# Nanobody swaps at the surface of a TraR/DksA regulator

An aspartate, set between a glycine and a proline, offers a negative charge along a glycine-rich loop of this target, a TraR/DksA family transcriptional regulator from Myxococcota. The binder is a nanobody (VHH) of 113 residues. All structures here are computed models, and all outcomes are predictions drawn from them, not measurements.

Target: MADKKNTTEASEDLDAFEYEEEAELTREDISRLREKLHAERESVKARIERHMAEAMADTDNLPDEMDIATRQSEQAYILRLADKEKKLLREIDHALGKFERGSYGVCEGTGDPIGLKRLELRPWTRYSIEYKEQLEREKGRHR

Starting nanobody: DVQLQASGGGSVQAGGSLRLSCVASQNILTIGSNGWYRQVPGSQRERVALITDVIIKYAGSVEGRFTISRDNAKNSIYLQMNNLKPEDSAVYYCRAVTYRTYWGQGTQVTVSS

Co-folded model of the target and the binder:
């Protein structure tokens, strides 16, 4: 029973209840998640380009020292946003590579499925919630 | 259509060795996540060994005695079991996780005192 594979079906509460934690990704799920990752990748790339352009915009003719300092703070903030998005882009590219390796949806810490619910929220995630909780317990352990 | 064939089980005296093999009908054992699990009747199936594209892990009870390996050319994984103990007696299952989870049919290992 626990090792049975789920299939998409319109059936009983038994299927929905018993197999949710080990639910496999259907071909439709895989196609949808891959498309979602590609769309997010393009969105992130576009945001990076906009932020880089905004940070590099010429602000000639700022005669007041307070205006110059304000602009420099804004540039620093925009560049930090771009850096965070570049990190996200790397995570998205890593996740897209997992489709080629056949490991998409596999937790890199446990080797078990991550789960559809988590992948729908964060399709680039590397780890299951269970593994992240294990890591936090180990970090918090004191002897 | 995808099938995992586990073999290599049998009976052995304590202290002996066995080598389990798992062959897949498709190239799913050399990509994704692969593992060996075991089950004694009336107990939960437990993970014995895991190999992914990042790590190899073992259950504490078998660490140092068991070795998991993969052979990409043969689309197979193996479990070398050394210094076997009666507590290792169980049905052993191979598992592959890619987009789906696949299980082999199991192979019995019996270790006598």
């Amino acid at each position: 029973m626990a090792d049975k594979k789920n299939t998409t079906e319109a059936s009983e509460d038994l299927d929905a209840f018993e197999y949710e934690e080990e639910a496999e990704l259907t071909r439709e799920d895989i196609s949808r998640l891959r498309e979602k990752l590609h769309a997010e990748r393009e969105s992130v790339k576009a945001r990076i380009e906009r932020h880089m352009a905004e940070a590099m915009a010429d602000t000639d003719n700022l005669p007041d020292e307070m205006d110059i300092a304000t602009r420099q703070s804004e540039q620093a903030y925009i560049l930090r946003l771009a850096d965070k998005e570049k990190k996200l882009l790397r995570e998205i590219d890593h996740a897209l590579g997992k489709f080629e390796r056949g490991s998409y949806g596999v937790c890199e810490g446990t080797g078990d499925p991550i789960g559809l619910k988590r992948l729908e929220l964060r399709p680039w995630t590397r780890y299951s919630i269970e593994y992240k909780e294990q890591l936090e317990r180990e970090k918090g352990r004191h002897r | 259509d995808v099938q995992l064939q586990a073999s290599g089980g049998g009976s052995v005296q304590a202290g002996g060795s066995l080598r389990l093999s798992c062959v897949a009908s498709q190239n799913i054992l050399t990509i994704g996540s692969n593992g060996w699990y075991r089950q004694v009747p009336g107990s939960q199936r437990e993970r014995v060994a895991l190999i992914t594209d990042v790590i190899i892990k073992y259950a504490g009870s078998v660490e140092g005695r068991f070795t998991i390996s993969r052979d990409n050319a043969k689309n197979s994984i193996y479990l070398q079991m050394n210094n076997l103990k009666p507590e290792d007696s169980a049905v052993y299952y191979c598992r592959a996780v890619t987009y789906r989870t696949y299980w082999g049919q199991g192979t019995q290992v019996t270790v006598s005192s």

Numbering runs sequentially along each chain and follows no antibody scheme. Every swap is in the binder, and each candidate is compared with the parent, the best design so far.

## 1. I31E + R100Y

In CDR1, I31 rests against target R101 and G102. In CDR3, R100 forms a salt bridge with target E24.

These swaps are predicted to destabilize the complex greatly, and the parent stays. No reliable pose emerges. Tyrosine cannot replace arginine's positive charge, which may matter, but either swap could be responsible.

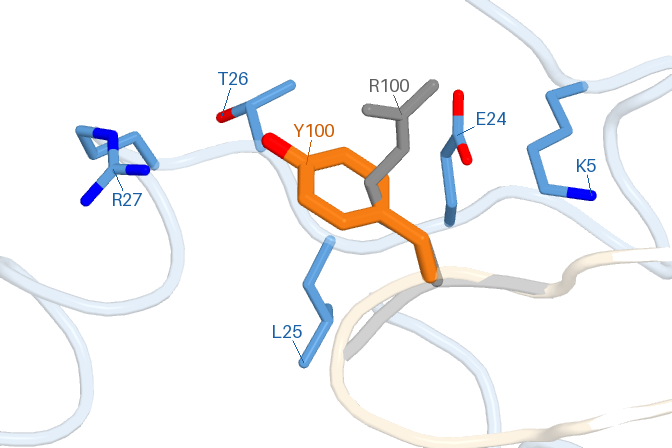
R100Y, overlaid on the parent's pose near target E24 and L25, with the old side chain gray, the new one orange and target residues blue. Here and below, any dashes link polar atoms that lie close in one sampled model; the text goes by what most predictions agree on, which may be fewer bonds.

## 2. K57Q + V97Y

K57 in CDR2 hydrogen-bonds to the backbone of target G109, while V97 in CDR3 lies against target P113.

The candidate plausibly binds better, by prediction, and becomes the parent. In a shifted pose, Y97 contacts target V106 and P113 and hydrogen-bonds to the backbone of target A23. Q57 only grazes the loop, and binder R47 replaces R95 as the salt-bridge partner of target D112. Tyrosine's reach and hydroxyl offer a likely explanation, though its effect is not isolated.

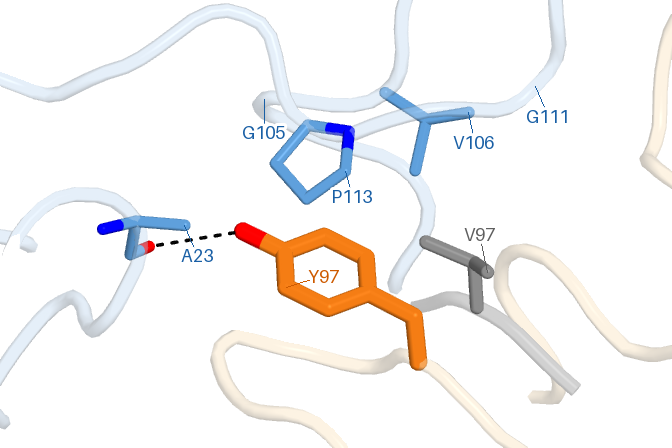
V97Y beside target A23, V106 and P113.

## 3. Y97N + Y99F + T101A

All three swaps lie in CDR3. Y97 spans target A23, V106 and P113. Y99 pairs its backbone with target L25 and packs against target L25, I30 and G102. T101 has no steady partner.

The predicted call is sharply reduced binding, so the parent stays. The candidate cannot be placed with confidence. Losing the ring at 97 or the hydroxyl at 99 may be the cause.

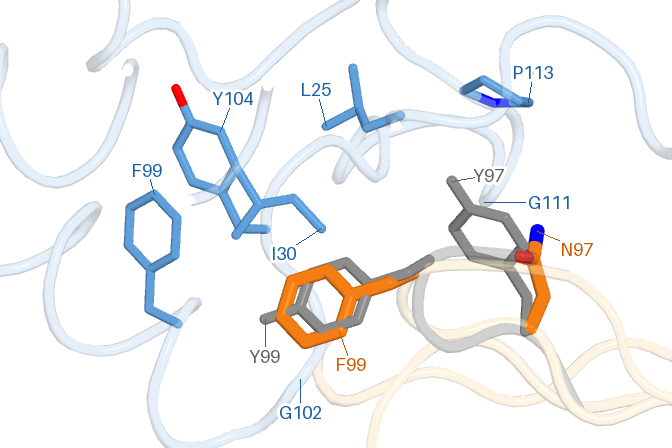
Y99F and Y97N among target L25, I30, F99 and P113.

## 4. T30N + D53E + I55K

T30 in CDR1 makes no consistent contact. In CDR2, D53 forms a salt bridge with target R101, and I55 leans on target T110.

Introducing these swaps brings a steep predicted decline in binding, and they are dropped. No trustworthy pose is found. Glutamate keeps the charge but lengthens the side chain, while lysine adds charge at a packing contact; either might fit poorly.

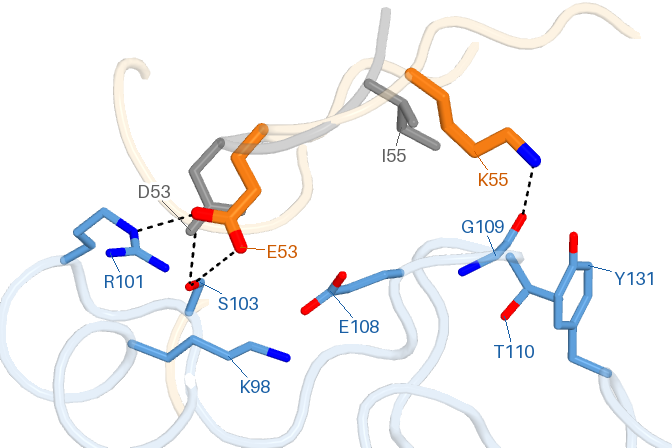
D53E and I55K near target R101, E108 and T110.

## 5. I31K + N34S + T101S

I31 now only brushes target R101. N34 in CDR1 and T101 in CDR3 have no lasting contacts.

With these swaps in place, predicted binding is stronger than for the parent, and all three are carried forward. K31 packs against target R101, S101 grazes target E20, and S34 remains unengaged. Binder Q57 gains a hydrogen bond to the backbone of target G109. These modest changes do not clearly explain the gain.

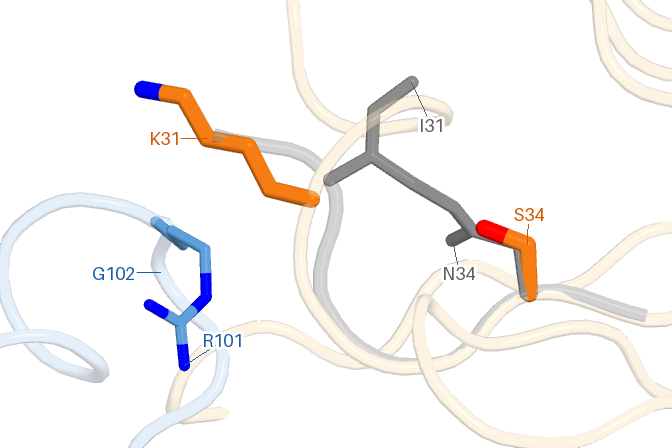
I31K and N34S, shown with target R101 and G102.

## 6. L50N + I55P

Both positions belong to CDR2. L50 sits against target G111, and I55 against target T110.

The swaps are predicted to stabilize the complex, making this candidate the parent. N50 keeps the G111 contact and hydrogen-bonds to the backbone of target T110, while P55 just reaches target E108. The pose shifts: binder Y37 gains a hydrogen bond to target D112, and K31 leaves target R101. Binder R47 and Q57 give up side-chain bonds to the loop's backbone.

A small amide probably suits exposed backbone, which leucine cannot hydrogen-bond to through its side chain. Proline may also contribute by restricting CDR2.

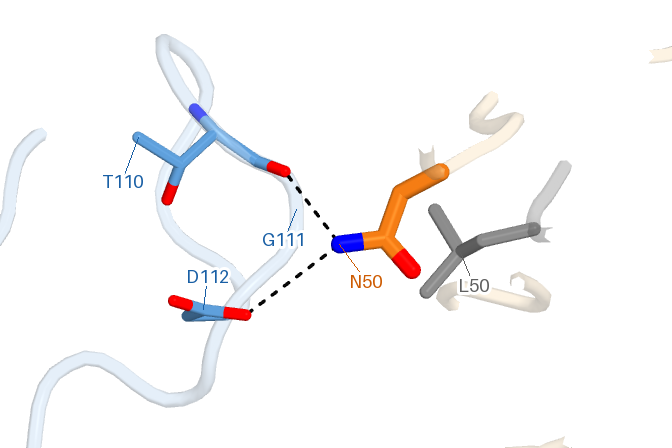
L50N beside target T110, G111 and D112.

## 7. S33Y + Q57L

S33 in CDR1 contacts target V106 and G111, bonding to the latter's backbone. Q57 pairs its backbone with target G109 and hydrogen-bonds to target Q134.

The modeled candidate plausibly binds far worse and is set aside. Y33 retains serine's contacts, but L57 loses glutamine's hydrogen bonds. As the pose shifts, binder I56 leaves target G109 and T110. Loss of the amide, or added bulk at 33, may unseat CDR2.

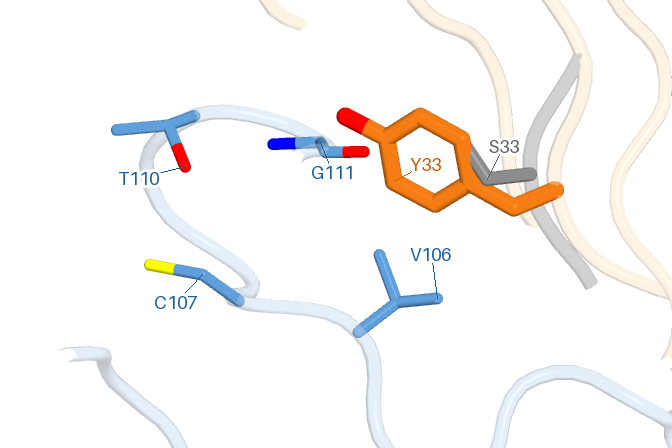
S33Y beside target V106 and G111.

## 8. N50E + S101T

N50 bonds to the backbone of target T110 and packs against target G111. Binder S101 lightly touches target E20.

The predicted call is much reduced binding, and the parent stands. E50 only skims the loop, T101 has no steady contact, and the shifted pose breaks the bond between binder Y37 and target D112. Glutamate probably fits badly because it cannot donate to a backbone carbonyl and brings negative charge near that aspartate.

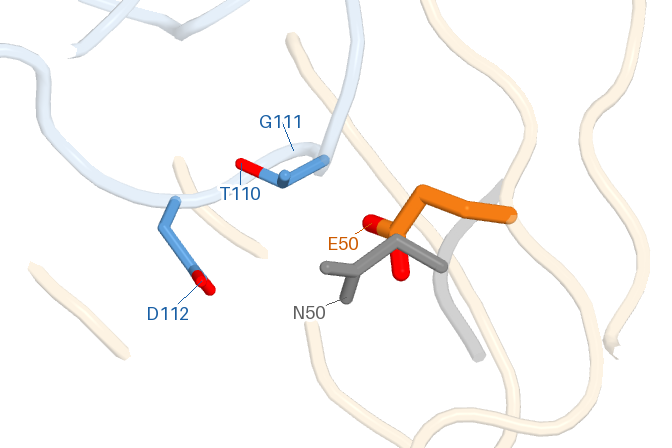
N50E near target T110, G111 and D112.

## 9. G32Y + R95V + Y99N

G32 in CDR1 grazes target R101, G102, S103 and V106. In this parent, R95 forms a salt bridge with target D112 and contacts target P113. Y99 packs among target L25, I30, F99 and G102, bonding to the backbones of L25 and F99.

These swaps bring a predicted decline in binding and are not kept. In a different pose, Y32 rests on target R101 and G102, and V95 has no steady partner. N99 touches target I30 and pairs its backbone with target G102. The added packing apparently fails to repay the lost salt bridge and ring at 99.

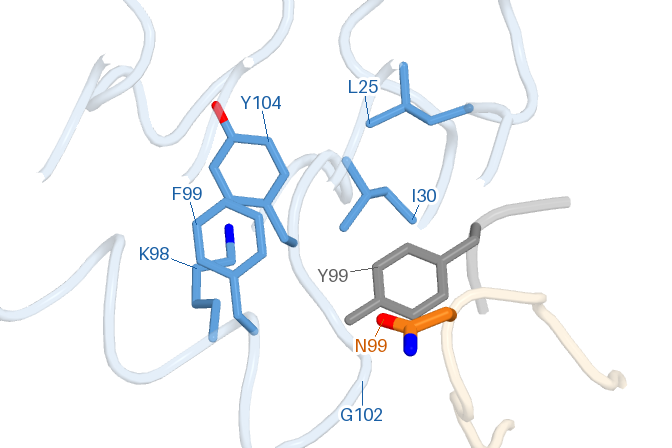
Y99N among target L25, I30, F99 and G102.

## 10. S33D + Y99R

S33 nestles against target V106 and G111, while Y99 occupies the patch around target L25 and I30.

With these swaps, predicted binding is much weaker than for the parent, which stays. The model yields no dependable pose. Both swaps put charge against uncharged partners, where the cost of shedding water may go unrepaid.

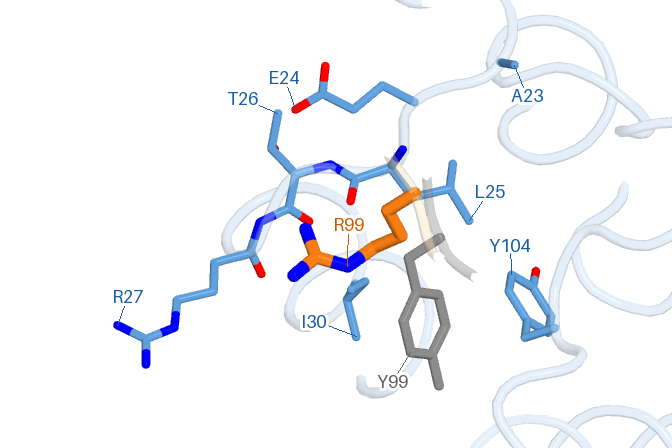
Y99R, overlaid on the parent's pose near target L25, R27 and I30.

## 11. R95W + Y97Q + S101D

R95 pairs with target D112, Y97 covers target A23, V106 and P113, and S101 brushes target E20.

The combination is predicted to destabilize the complex severely and is discarded. Its placement is uncertain. Removing a positive charge and adding a negative one probably suits this acidic surface poorly, and glutamine lacks tyrosine's broad packing face.

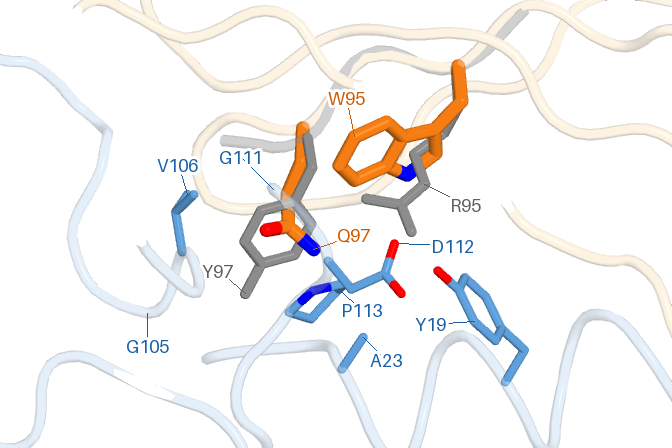
Y97Q and R95W, overlaid on the parent's pose near target V106, D112 and P113.

## 12. G32Y + T98I + S101T

G32 lies lightly against the target loop around G102. T98 in CDR3 hydrogen-bonds to that glycine's backbone, and S101 grazes target E20.

By prediction, this candidate plausibly binds much worse, so the parent remains. I98 touches target G102 without the hydrogen bond, Y32 finds no steady partner, and T101 still grazes target E20. Binder S33 and I56 also lose packing. The missing hydroxyl at 98 is one possible cause.

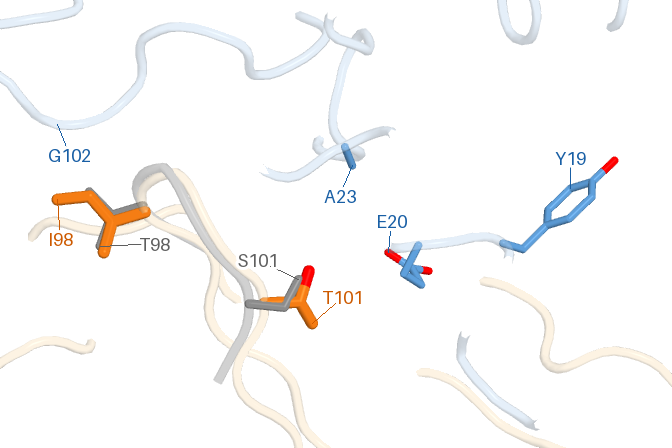
S101T and T98I near target E20 and G102.

## 13. R100F + S101D

In the parent, these CDR3 residues make only glancing contacts, R100 with target E24 and S101 with target E20.

The predicted call is strongly reduced binding, and neither swap is kept. F100 packs against target E24, which D101 also grazes. Binder Y99 loses its backbone bond to target L25, and N50 its bond to target T110. A more negative CDR3 may be repelled by the nearby glutamates.

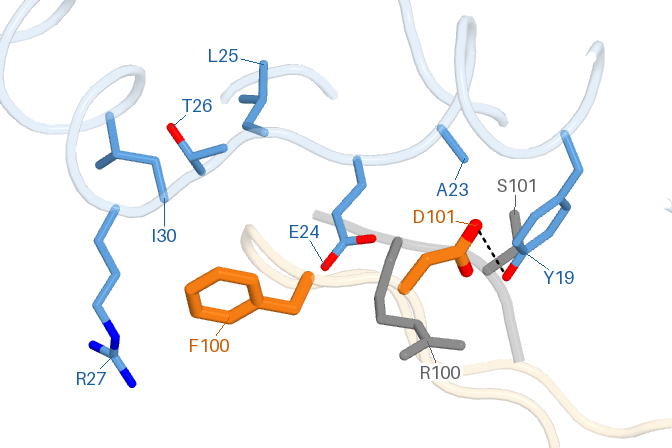
R100F and S101D near target A23, E24 and L25.

## 14. N50L + T52G + Y97V

N50 bonds to the backbone of target T110, and T52 in CDR2 brushes target V106 and G111. Y97 reaches from target P113 to A23.

Introducing these swaps, two of which restore starting residues, gives a large predicted decline in binding. The parent stays. In a shifted pose, L50 packs on target T110 without bonding, V97 keeps only target P113, and G52 has no steady contact. This supports the value of N50 and Y97 without separating their effects from T52G.

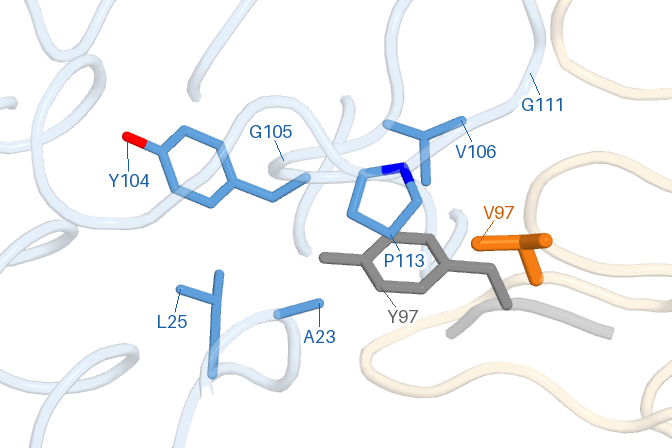
Y97V among target A23, V106 and P113.

## 15. R95V + Y99L

R95 engages target D112 and P113, while Y99 both packs and hydrogen-bonds around target L25, I30 and F99.

With these swaps, predicted binding is far weaker than for the parent, which is retained. No credible pose appears. Valine lacks the charge and leucine the ring and hydroxyl, both likely costs. The contacts do not explain why candidate 9, also altered at both positions, suffers less.

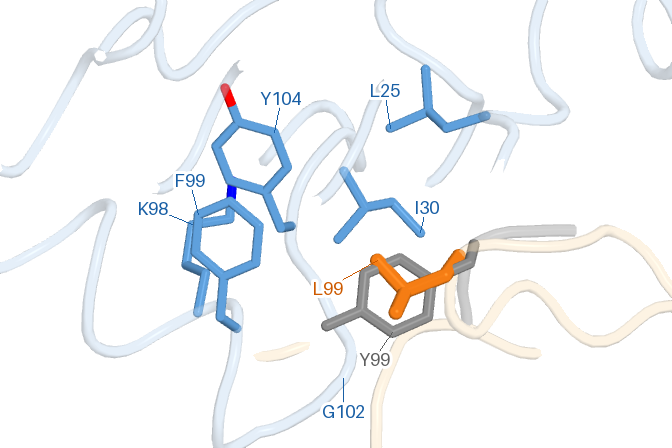
Y99L among target L25, I30 and F99.

## The resulting design

Candidate 6 is the best overall, carrying I31K + N34S + L50N + I55P + K57Q + V97Y + T101S. It has a confidently modeled interface and is predicted to bind far better than the starting nanobody.

Final nanobody: DVQLQASGGGSVQAGGSLRLSCVASQNILTKGSSGWYRQVPGSQRERVANITDVPIQYAGSVEGRFTISRDNAKNSIYLQMNNLKPEDSAVYYCRAYTYRSYWGQGTQVTVSS

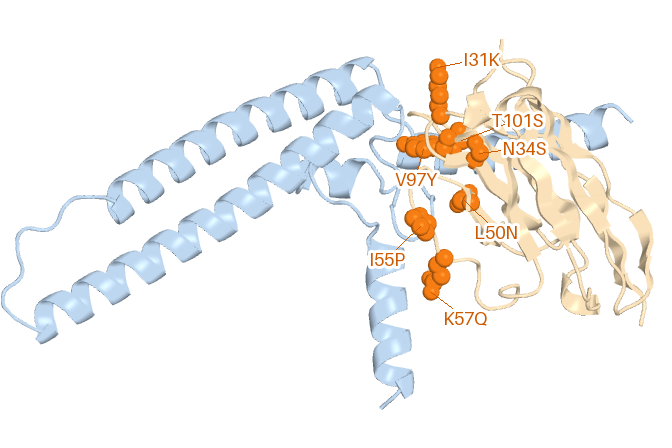
The final complex, with the target pale blue, the binder pale orange and side chains that differ from the start as orange spheres.

## What the predictions favor

Because the swaps come in groups, these preferences are inferences. Along the target's loops, the predictions favor small or moderately sized polar side chains that meet exposed backbone: binder S33 at target G111, N50 at T110 and T98 at G102. Binder V54 and I56 add packing along target E108 to T110, and Q57 links target G109 and Q134.

In CDR3, the predictions favor two tyrosines that combine packing with hydrogen bonding: Y97 across target A23, V106 and P113, and Y99 among target L25, I30 and F99. They also favor complementary charge, with binder R47 and R95 at target D112, supported by Y37, and binder D53 at target R101.

The changes to avoid are removing either CDR3 tyrosine or the arginines at 95 and 100, trading the polar groups at 50, 57 and 98 for hydrocarbon, and placing acidic side chains at 33, 50 or 101.